Substitutions in a minibinder against bacterial molybdopterin synthase

The starting design was a 64-residue minibinder that lay along a strand of the molybdopterin synthase catalytic subunit and rested a helix against one of the target's own. Every structure and outcome described here was computed, so however reasonable the effects look, none was measured.

Target sequence: MKNIVVRLEENKIDVAKLYNEFYTSVSDSTGTILIHHGKAKYPGKYKPNYTKIKLTIIDDEALNKINEYAHKIFDRFDLNKLFVVHQVGVIEKNDTILFLAAEAKDRSSAFDAIRDILEFIKAETLIKLEEL

Starting design: NEDEALVVEVEVDGDSISSEELEEIFDEALEEAKEQGIRIVVVKITYTESSVDDIFILRDFDNF

Co-folded model of the target and the binder:
């Protein structure tokens, strides 16, 4: 059972399967579970009636960089479990862009870890979002 | 989710929320959830400056 999972998914993210995988077991020391998923907003910000969202890898080291960052945050906040699963390719409105979940020993660690990783990803230096 | 959840919806000016702001929202919601016997809090955030909405789901153990 992996405590850190980092994936770039080309198929549409199945949130139910990720929840089941993440909740396989919960450590006795876990005080807080915090799950984030980012959703493709509709109407769109730049194209209100867009028909597709395109998520493009713009740095060929994207998976490696996300993986390194996730391990840093896992260690820094002494997490029990961390999933970082990012969509790539073409999806539709209301689909999931990012599934980001942590088991932490306390609430502050959970919020700080998730927020830090989310800021890293939202900088769009690795994967770019376009409304089409 | 088959368990009861307290759902809070927030609109944020900008493209992000600080961990302190998020924690404050959750602290208030968890206090309300405790009064109702609810163990799961969902915070849905819409941003004025982002193409992506955030959904945060929190479960605290042993704090209710």
């Amino acid at each position: 059972m992996k405590n850190i999972v980092v994936r770039l998914e080309e198929n549409k993210i199945d949130v139910a399967k990720l929840y089941n995988e993440f909740y396989t077991s919960v450590s006795d020391s876990t005080g807080t579970i915090l799950i984030h998923h980012g959703k493709a907003k509709y109407p769109g910000k730049y194209k209100p009636n867009y028909t597709k969202i395109k998520l493009t890898i713009i740095d060929d080291e994207a998976l490696n960089k996300i993986n390194e960052y996730a391990h840093k945050i896992f260690d820094r906040f002494d997490l029990n479990k961390l999933f970082v699963v990012h969509q790539v390719g073409v999806i539709e409105k209301n689909d999931t862009i990012l599934f980001l979940a942590a088991e932490a020993k306390d609430r502050s660690s959970a919020f700080d870890a998730i927020r830090d990783i989310l800021e890293f990803i939202k900088a769009e230096t690795l994967i770019k979002l376009e409304e089409l | 989710n088959e368990d009861e959840a307290l759902v809070v919806e927030v609109e944020v000016d900008g493209d992000s929320i600080s961990s302190e702001e998020l924690e404050e929202i959750f602290d208030e919601a968890l206090e309300e959830a405790k009064e109702q016997g609810i163990r799961i809090v969902v915070v849905k955030i819409t941003y004025t400056e982002s193409s992506v909405d955030d959904i945060f789901i929190l479960r605290d153990f042993d704090n209710f």

The binder's third strand paired with the target through backbone hydrogen bonds, running from D53 opposite target K39 to R59 opposite target I33. Along it, binder F56 and L58 both leaned on target L34. The binder's first helix covered target F111 and reached the nearby charged residues R107, D112 and R115. Each design below was made from, and compared with, the best one so far, called the reference.

1. With S changed to W at position 51, predicted binding was far weaker. This binder loop residue kept its backbone bond to target K41, but traded a hydrogen bond to target E131 for packing against K45, Y46 and L129. The large, rigid indole may have been hard to accommodate there, despite the added contacts. Serine stayed.

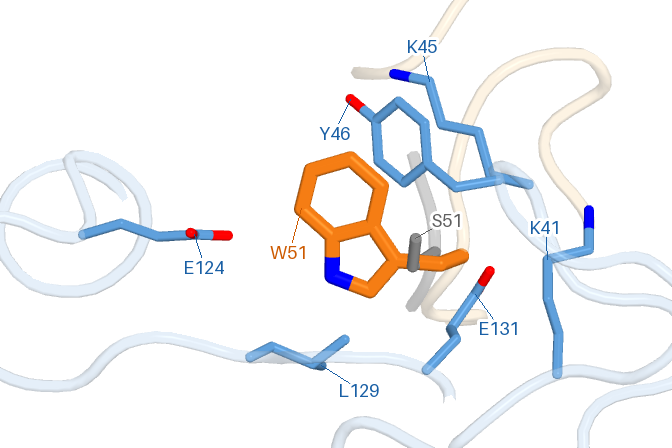
S to W at position 51 near target K41, K45, Y46, L129 and E131, with the old side chain gray, the new one orange and target residues blue. Dashes in these pictures mark polar contacts in a single prediction; the text follows the consensus of the predictions, so the two can differ.

2. E to Q at position 23 was predicted to be harmless. In the first helix, glutamine still lay against target F111 but lost the hydrogen bond to target S108, while binder S19 gained one to target R115. The two changes may have offset each other, and the reference stood.

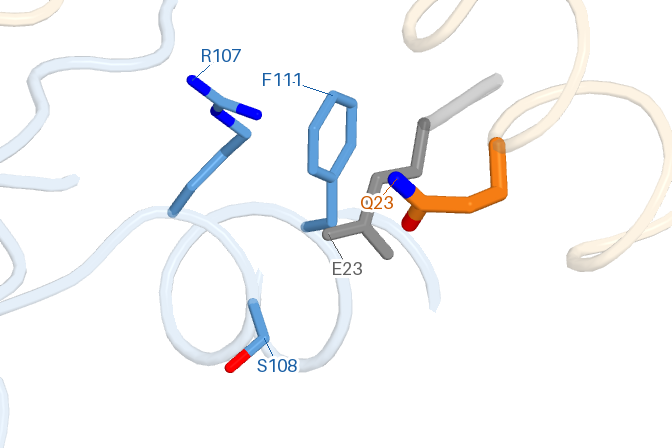
E to Q at position 23, beside target R107, S108 and F111.

3. Replacing F with L at position 61 scored level with the reference and was not kept. Just past the third strand, leucine retained the backbone bond to target G31 and the packing on T30 and I33, but no longer reached V26. Binder D27 also lost its salt bridge, while binder L22 met target R115. The aromatic ring seemed dispensable.

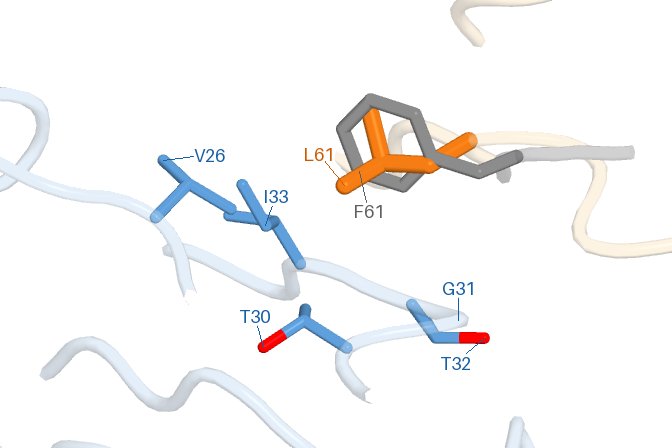
F to L at position 61, among target V26, T30, G31 and I33.

4. The design with I to T at position 55 came out even in the prediction, so isoleucine remained. Both residues paired with the backbone of target H37 and rested against that residue. Both are also beta-branched, a shape that suits strands, which probably let the more polar threonine stand in.

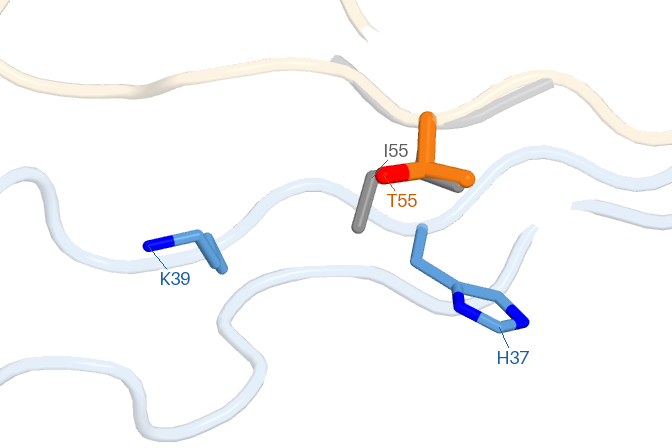
I to T at position 55, with target H37 and K39.

5. D to E at position 53 was computed to be unfavorable and was dropped. Aspartate on this strand had lain against target K41, whereas the longer glutamate turned to target K39 and formed a salt bridge. Binder Y47 also lost its backbone hydrogen bond to target K41. The new charge pair apparently did not repay the loosened hold on that lysine.

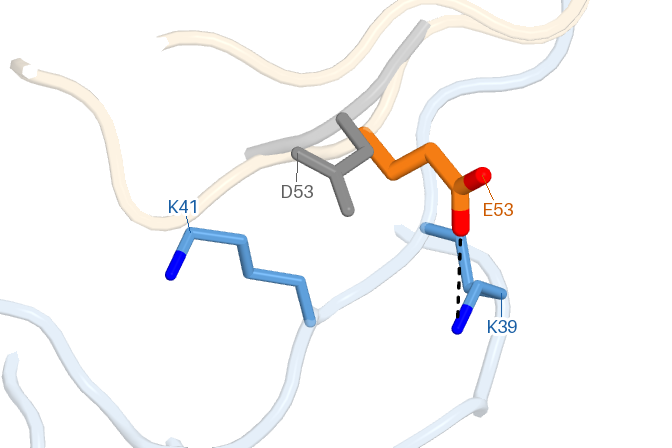
D to E at position 53, next to target K39 and K41.

6. Changing D to S at position 60 left predicted binding about the same. At the end of the third strand, aspartate had offered a hydrogen bond to target T32 and a salt bridge to R107, while serine only grazed target G31. Those interactions may have been worth little, or a new bond from binder S19 to target R115 compensated. Aspartate was retained.

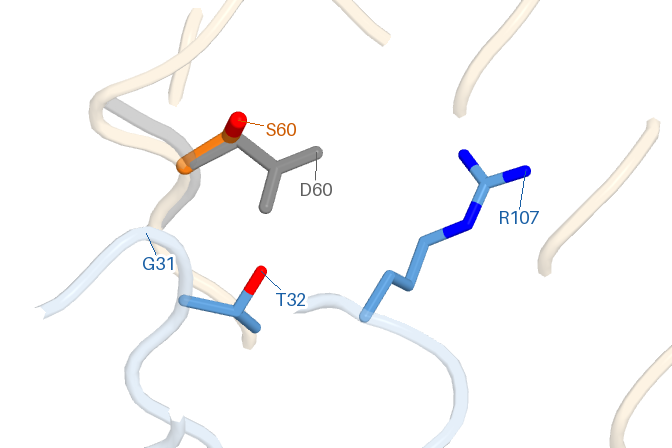
D to S at position 60, with target G31, T32 and R107.

7. L to S at position 58 scored below the reference. Leucine had reached from the strand into the space among target T32, L34, R107 and F111, where serine made only glancing contact. A small polar group likely left this largely hydrophobic spot underfilled, and leucine was kept.

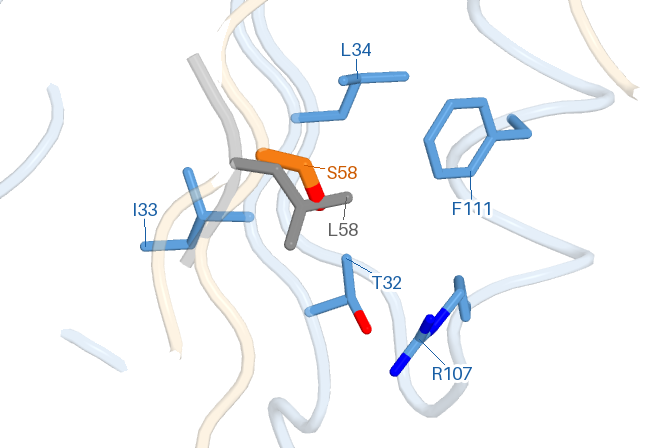
L to S at position 58, surrounded by target T32, L34, R107 and F111.

8. Substituting S with Q at position 16 was computed to be neutral and went no further. This loop serine had no consistent partner, and glutamine reached far enough to hydrogen-bond with target R115. At an interface rim, such a bond may do little more than replace one to water.

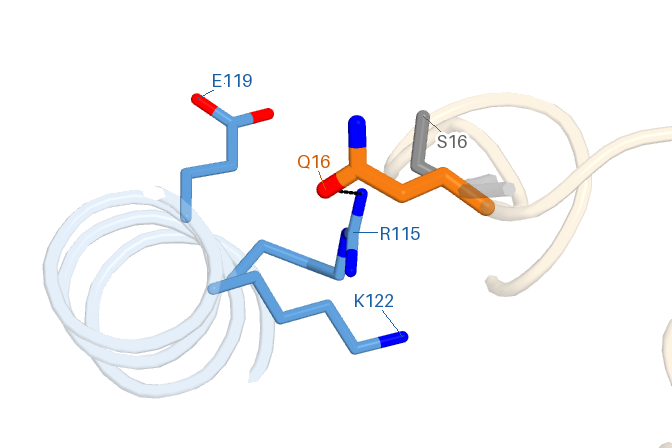
S to Q at position 16, near target R115, E119 and K122.

9. For D to E at position 27, the prediction was essentially a tie. The helix aspartate had formed a salt bridge with target R107, but glutamate held no lasting contact despite its identical charge. That suggested the bridge contributed little. The starting design remained the reference.

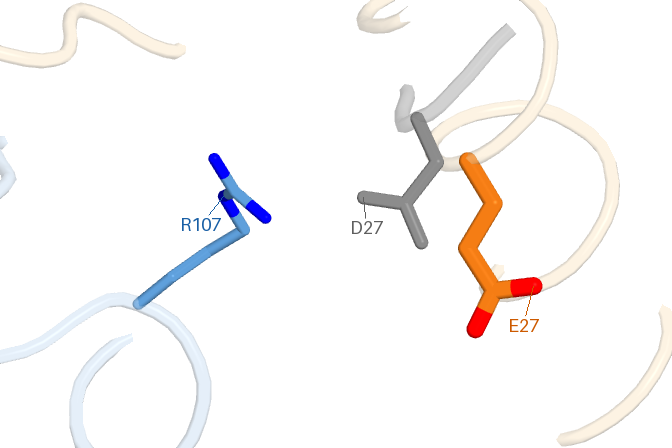
D to E at position 27, with target R107.

10. E to D at position 49 came out ahead in the prediction and became the new reference. Glutamate in this loop had made a backbone hydrogen bond to target K45, which aspartate merely brushed. Elsewhere, binder S19 picked up a hydrogen bond to target R115, but that had also appeared in neutral designs. The contacts did not explain the gain, although aspartate often suits tight turns.

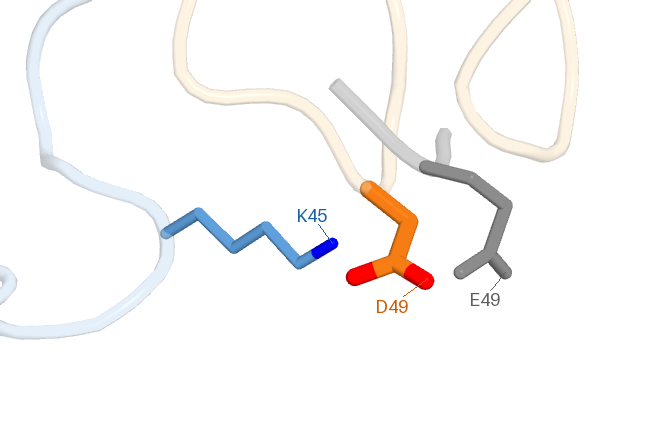
E to D at position 49, beside target K45.

11. With D49 carried forward, R to T at position 59 scored on a par with the reference. The backbone pairing with target I33 survived, and threonine added a hydrogen bond to target Y23. The main chain seemed to do most of the work at this strand position, and arginine stayed.

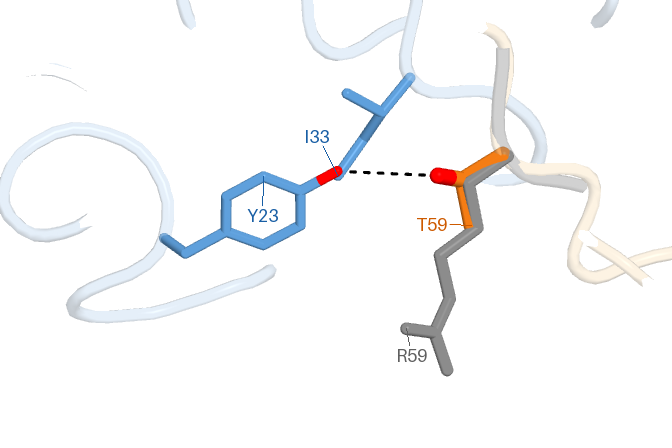
R to T at position 59, with target Y23 and I33.

12. D to F at position 3 made no real difference to predicted binding and was set aside. Neither residue engaged the target from this loop near the binder's N terminus, so the added ring had no target surface to cover.

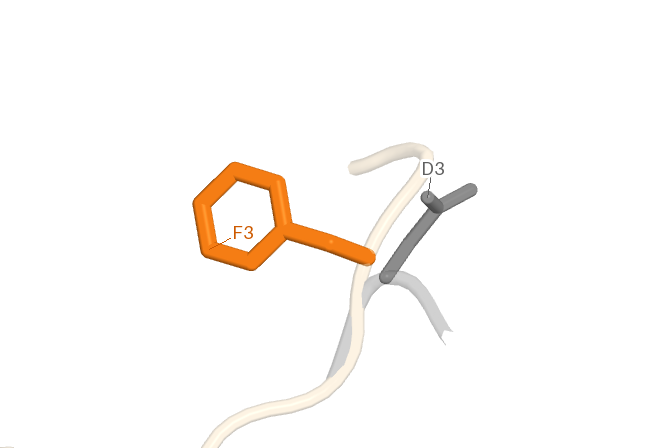
D to F at position 3, with no target residue close enough to draw.

13. Swapping L for I at position 58 was predicted to be harmless, though it was not adopted. Isoleucine kept the packing on target T32 and L34 and touched R107 in place of F111. Set beside the serine result, this suggested that hydrophobic bulk mattered more here than exact branching.

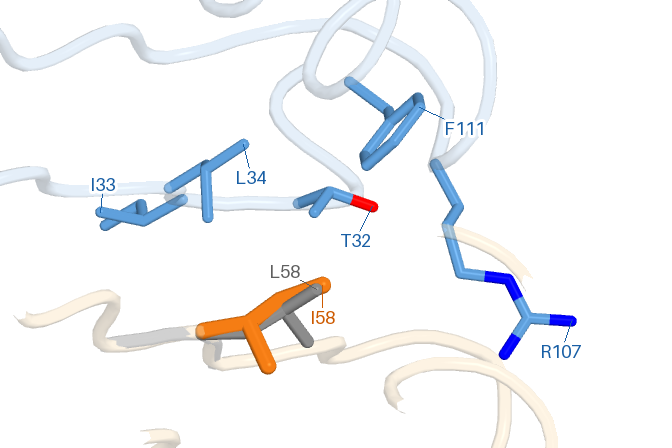
L to I at position 58, among target T32, L34, R107 and F111.

14. S to I at position 51 came out level in the prediction, leaving serine in place. Isoleucine preserved the backbone bond to target K41 and lay against K45, Y46, L129 and E131. Since it too gave up the hydrogen bond to target E131, that loss alone was unlikely to explain the tryptophan result.

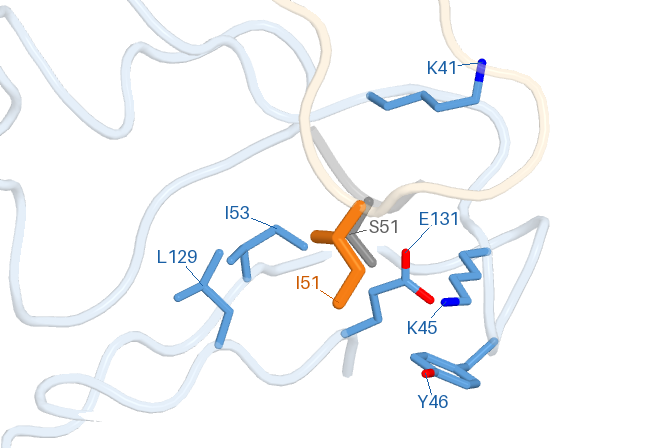
S to I at position 51, near target K41, K45, Y46, L129 and E131.

15. S to E at position 51 was computed to be neutral and was not taken up. Glutamate held the same backbone bond and contacted target K45, Y46 and L129, while bringing its negative charge close to target E131. With both a hydrophobic and an acidic residue tolerated, size looked the likeliest problem for tryptophan.

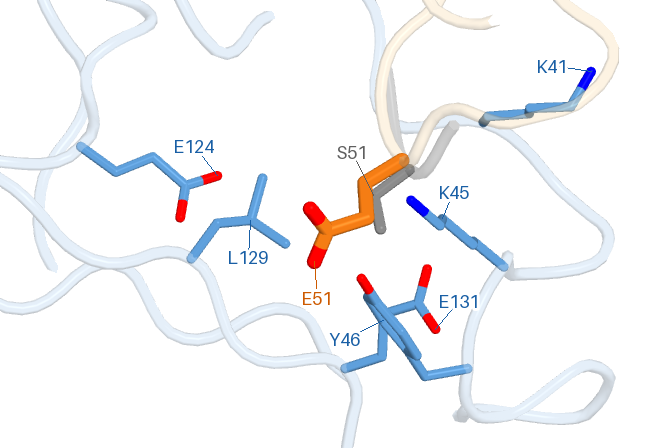
S to E at position 51, near target K41, K45, Y46, L129 and E131.

16. After F to Y at position 61, predicted binding hardly moved. Tyrosine reproduced the contacts with target T30, G31 and I33 and also reached V26. As leucine had lost that valine without penalty, it seemed a minor partner. Phenylalanine remained.

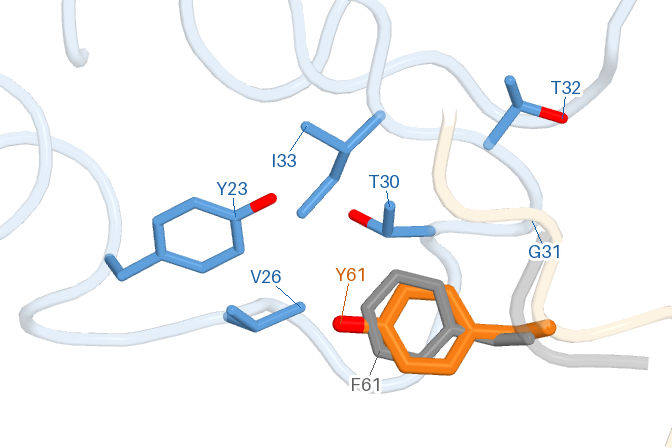
F to Y at position 61, with target V26, T30, G31 and I33.

17. The substitution of I to Y at position 38 scored alongside the reference, which was retained. This loop position had no persistent contact with the target either before or after, consistent with its indifference to the larger side chain.

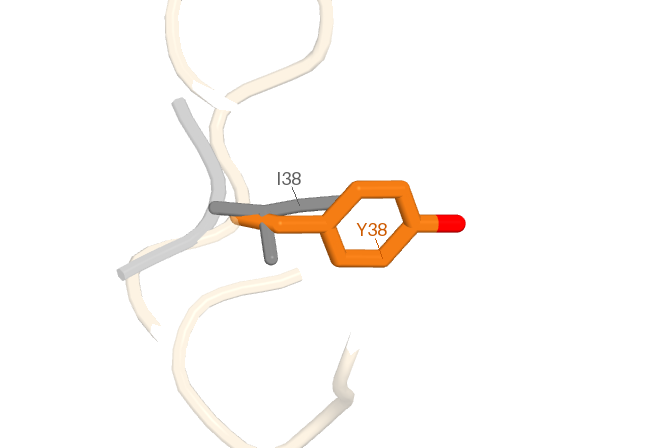
I to Y at position 38, with no target residue near enough to show.

18. S to Q at position 19 was predicted to be helpful and was kept. In the reference, this first-helix serine had touched and hydrogen-bonded to target R115. Glutamine did the same and added hydrogen bonds to target D112 and the backbone of F111. Its longer reach, with an amide that both donates and accepts, probably tied the two helices together more effectively.

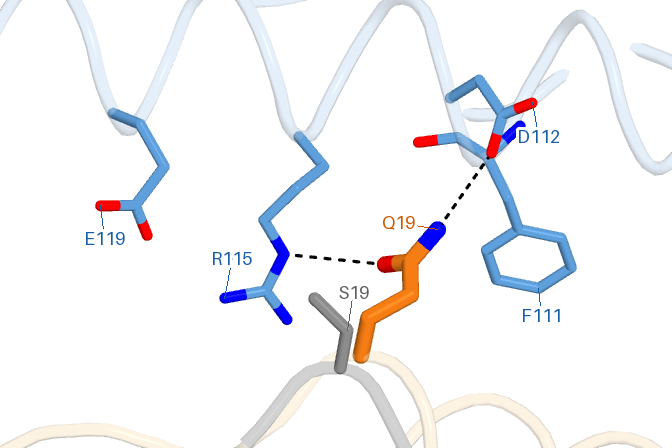
S to Q at position 19, beside target F111, D112 and R115.

The best design overall combined E to D at position 49 with S to Q at position 19, and its predicted binding was far stronger than that of the start. Its interface was modelled with confidence. In that model, binder D49 made both a backbone hydrogen bond and a salt bridge with target K45, a possible reason for its benefit that was not evident when it was introduced.

Final design: NEDEALVVEVEVDGDSISQEELEEIFDEALEEAKEQGIRIVVVKITYTDSSVDDIFILRDFDNF

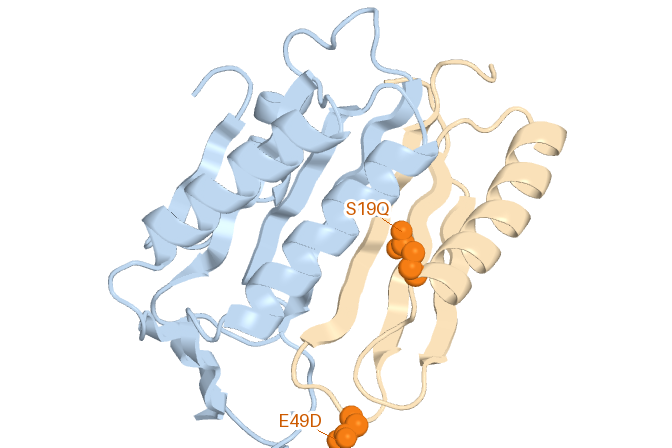
The final complex, with the target pale blue, the binder pale orange and the changed side chains, Q19 and D49, as orange spheres.

For this target, the predictions favored a binder that paired its backbone along target G31 to K41 and covered target F111 with a helix, here through binder L22 and F26. Those two residues, like binder V52 and F56 on the strand, were never varied, so their importance was inferred from contacts alone. Binder position 58 called for a sizeable aliphatic side chain such as L or I, whereas positions 55, 59 and 61 accepted the replacements tried, all of which kept the backbone pairing.

At the edges, the predictions preferred glutamine at binder position 19, facing target D112 and R115, and the shorter acid, aspartate, at positions 49 and 53 near the target's lysines. The choices to avoid were tryptophan at 51, glutamate at 53 and serine at 58. An extra hydrogen bond or salt bridge did not reliably strengthen predicted binding, and adding aromatic residues away from the interface gained nothing.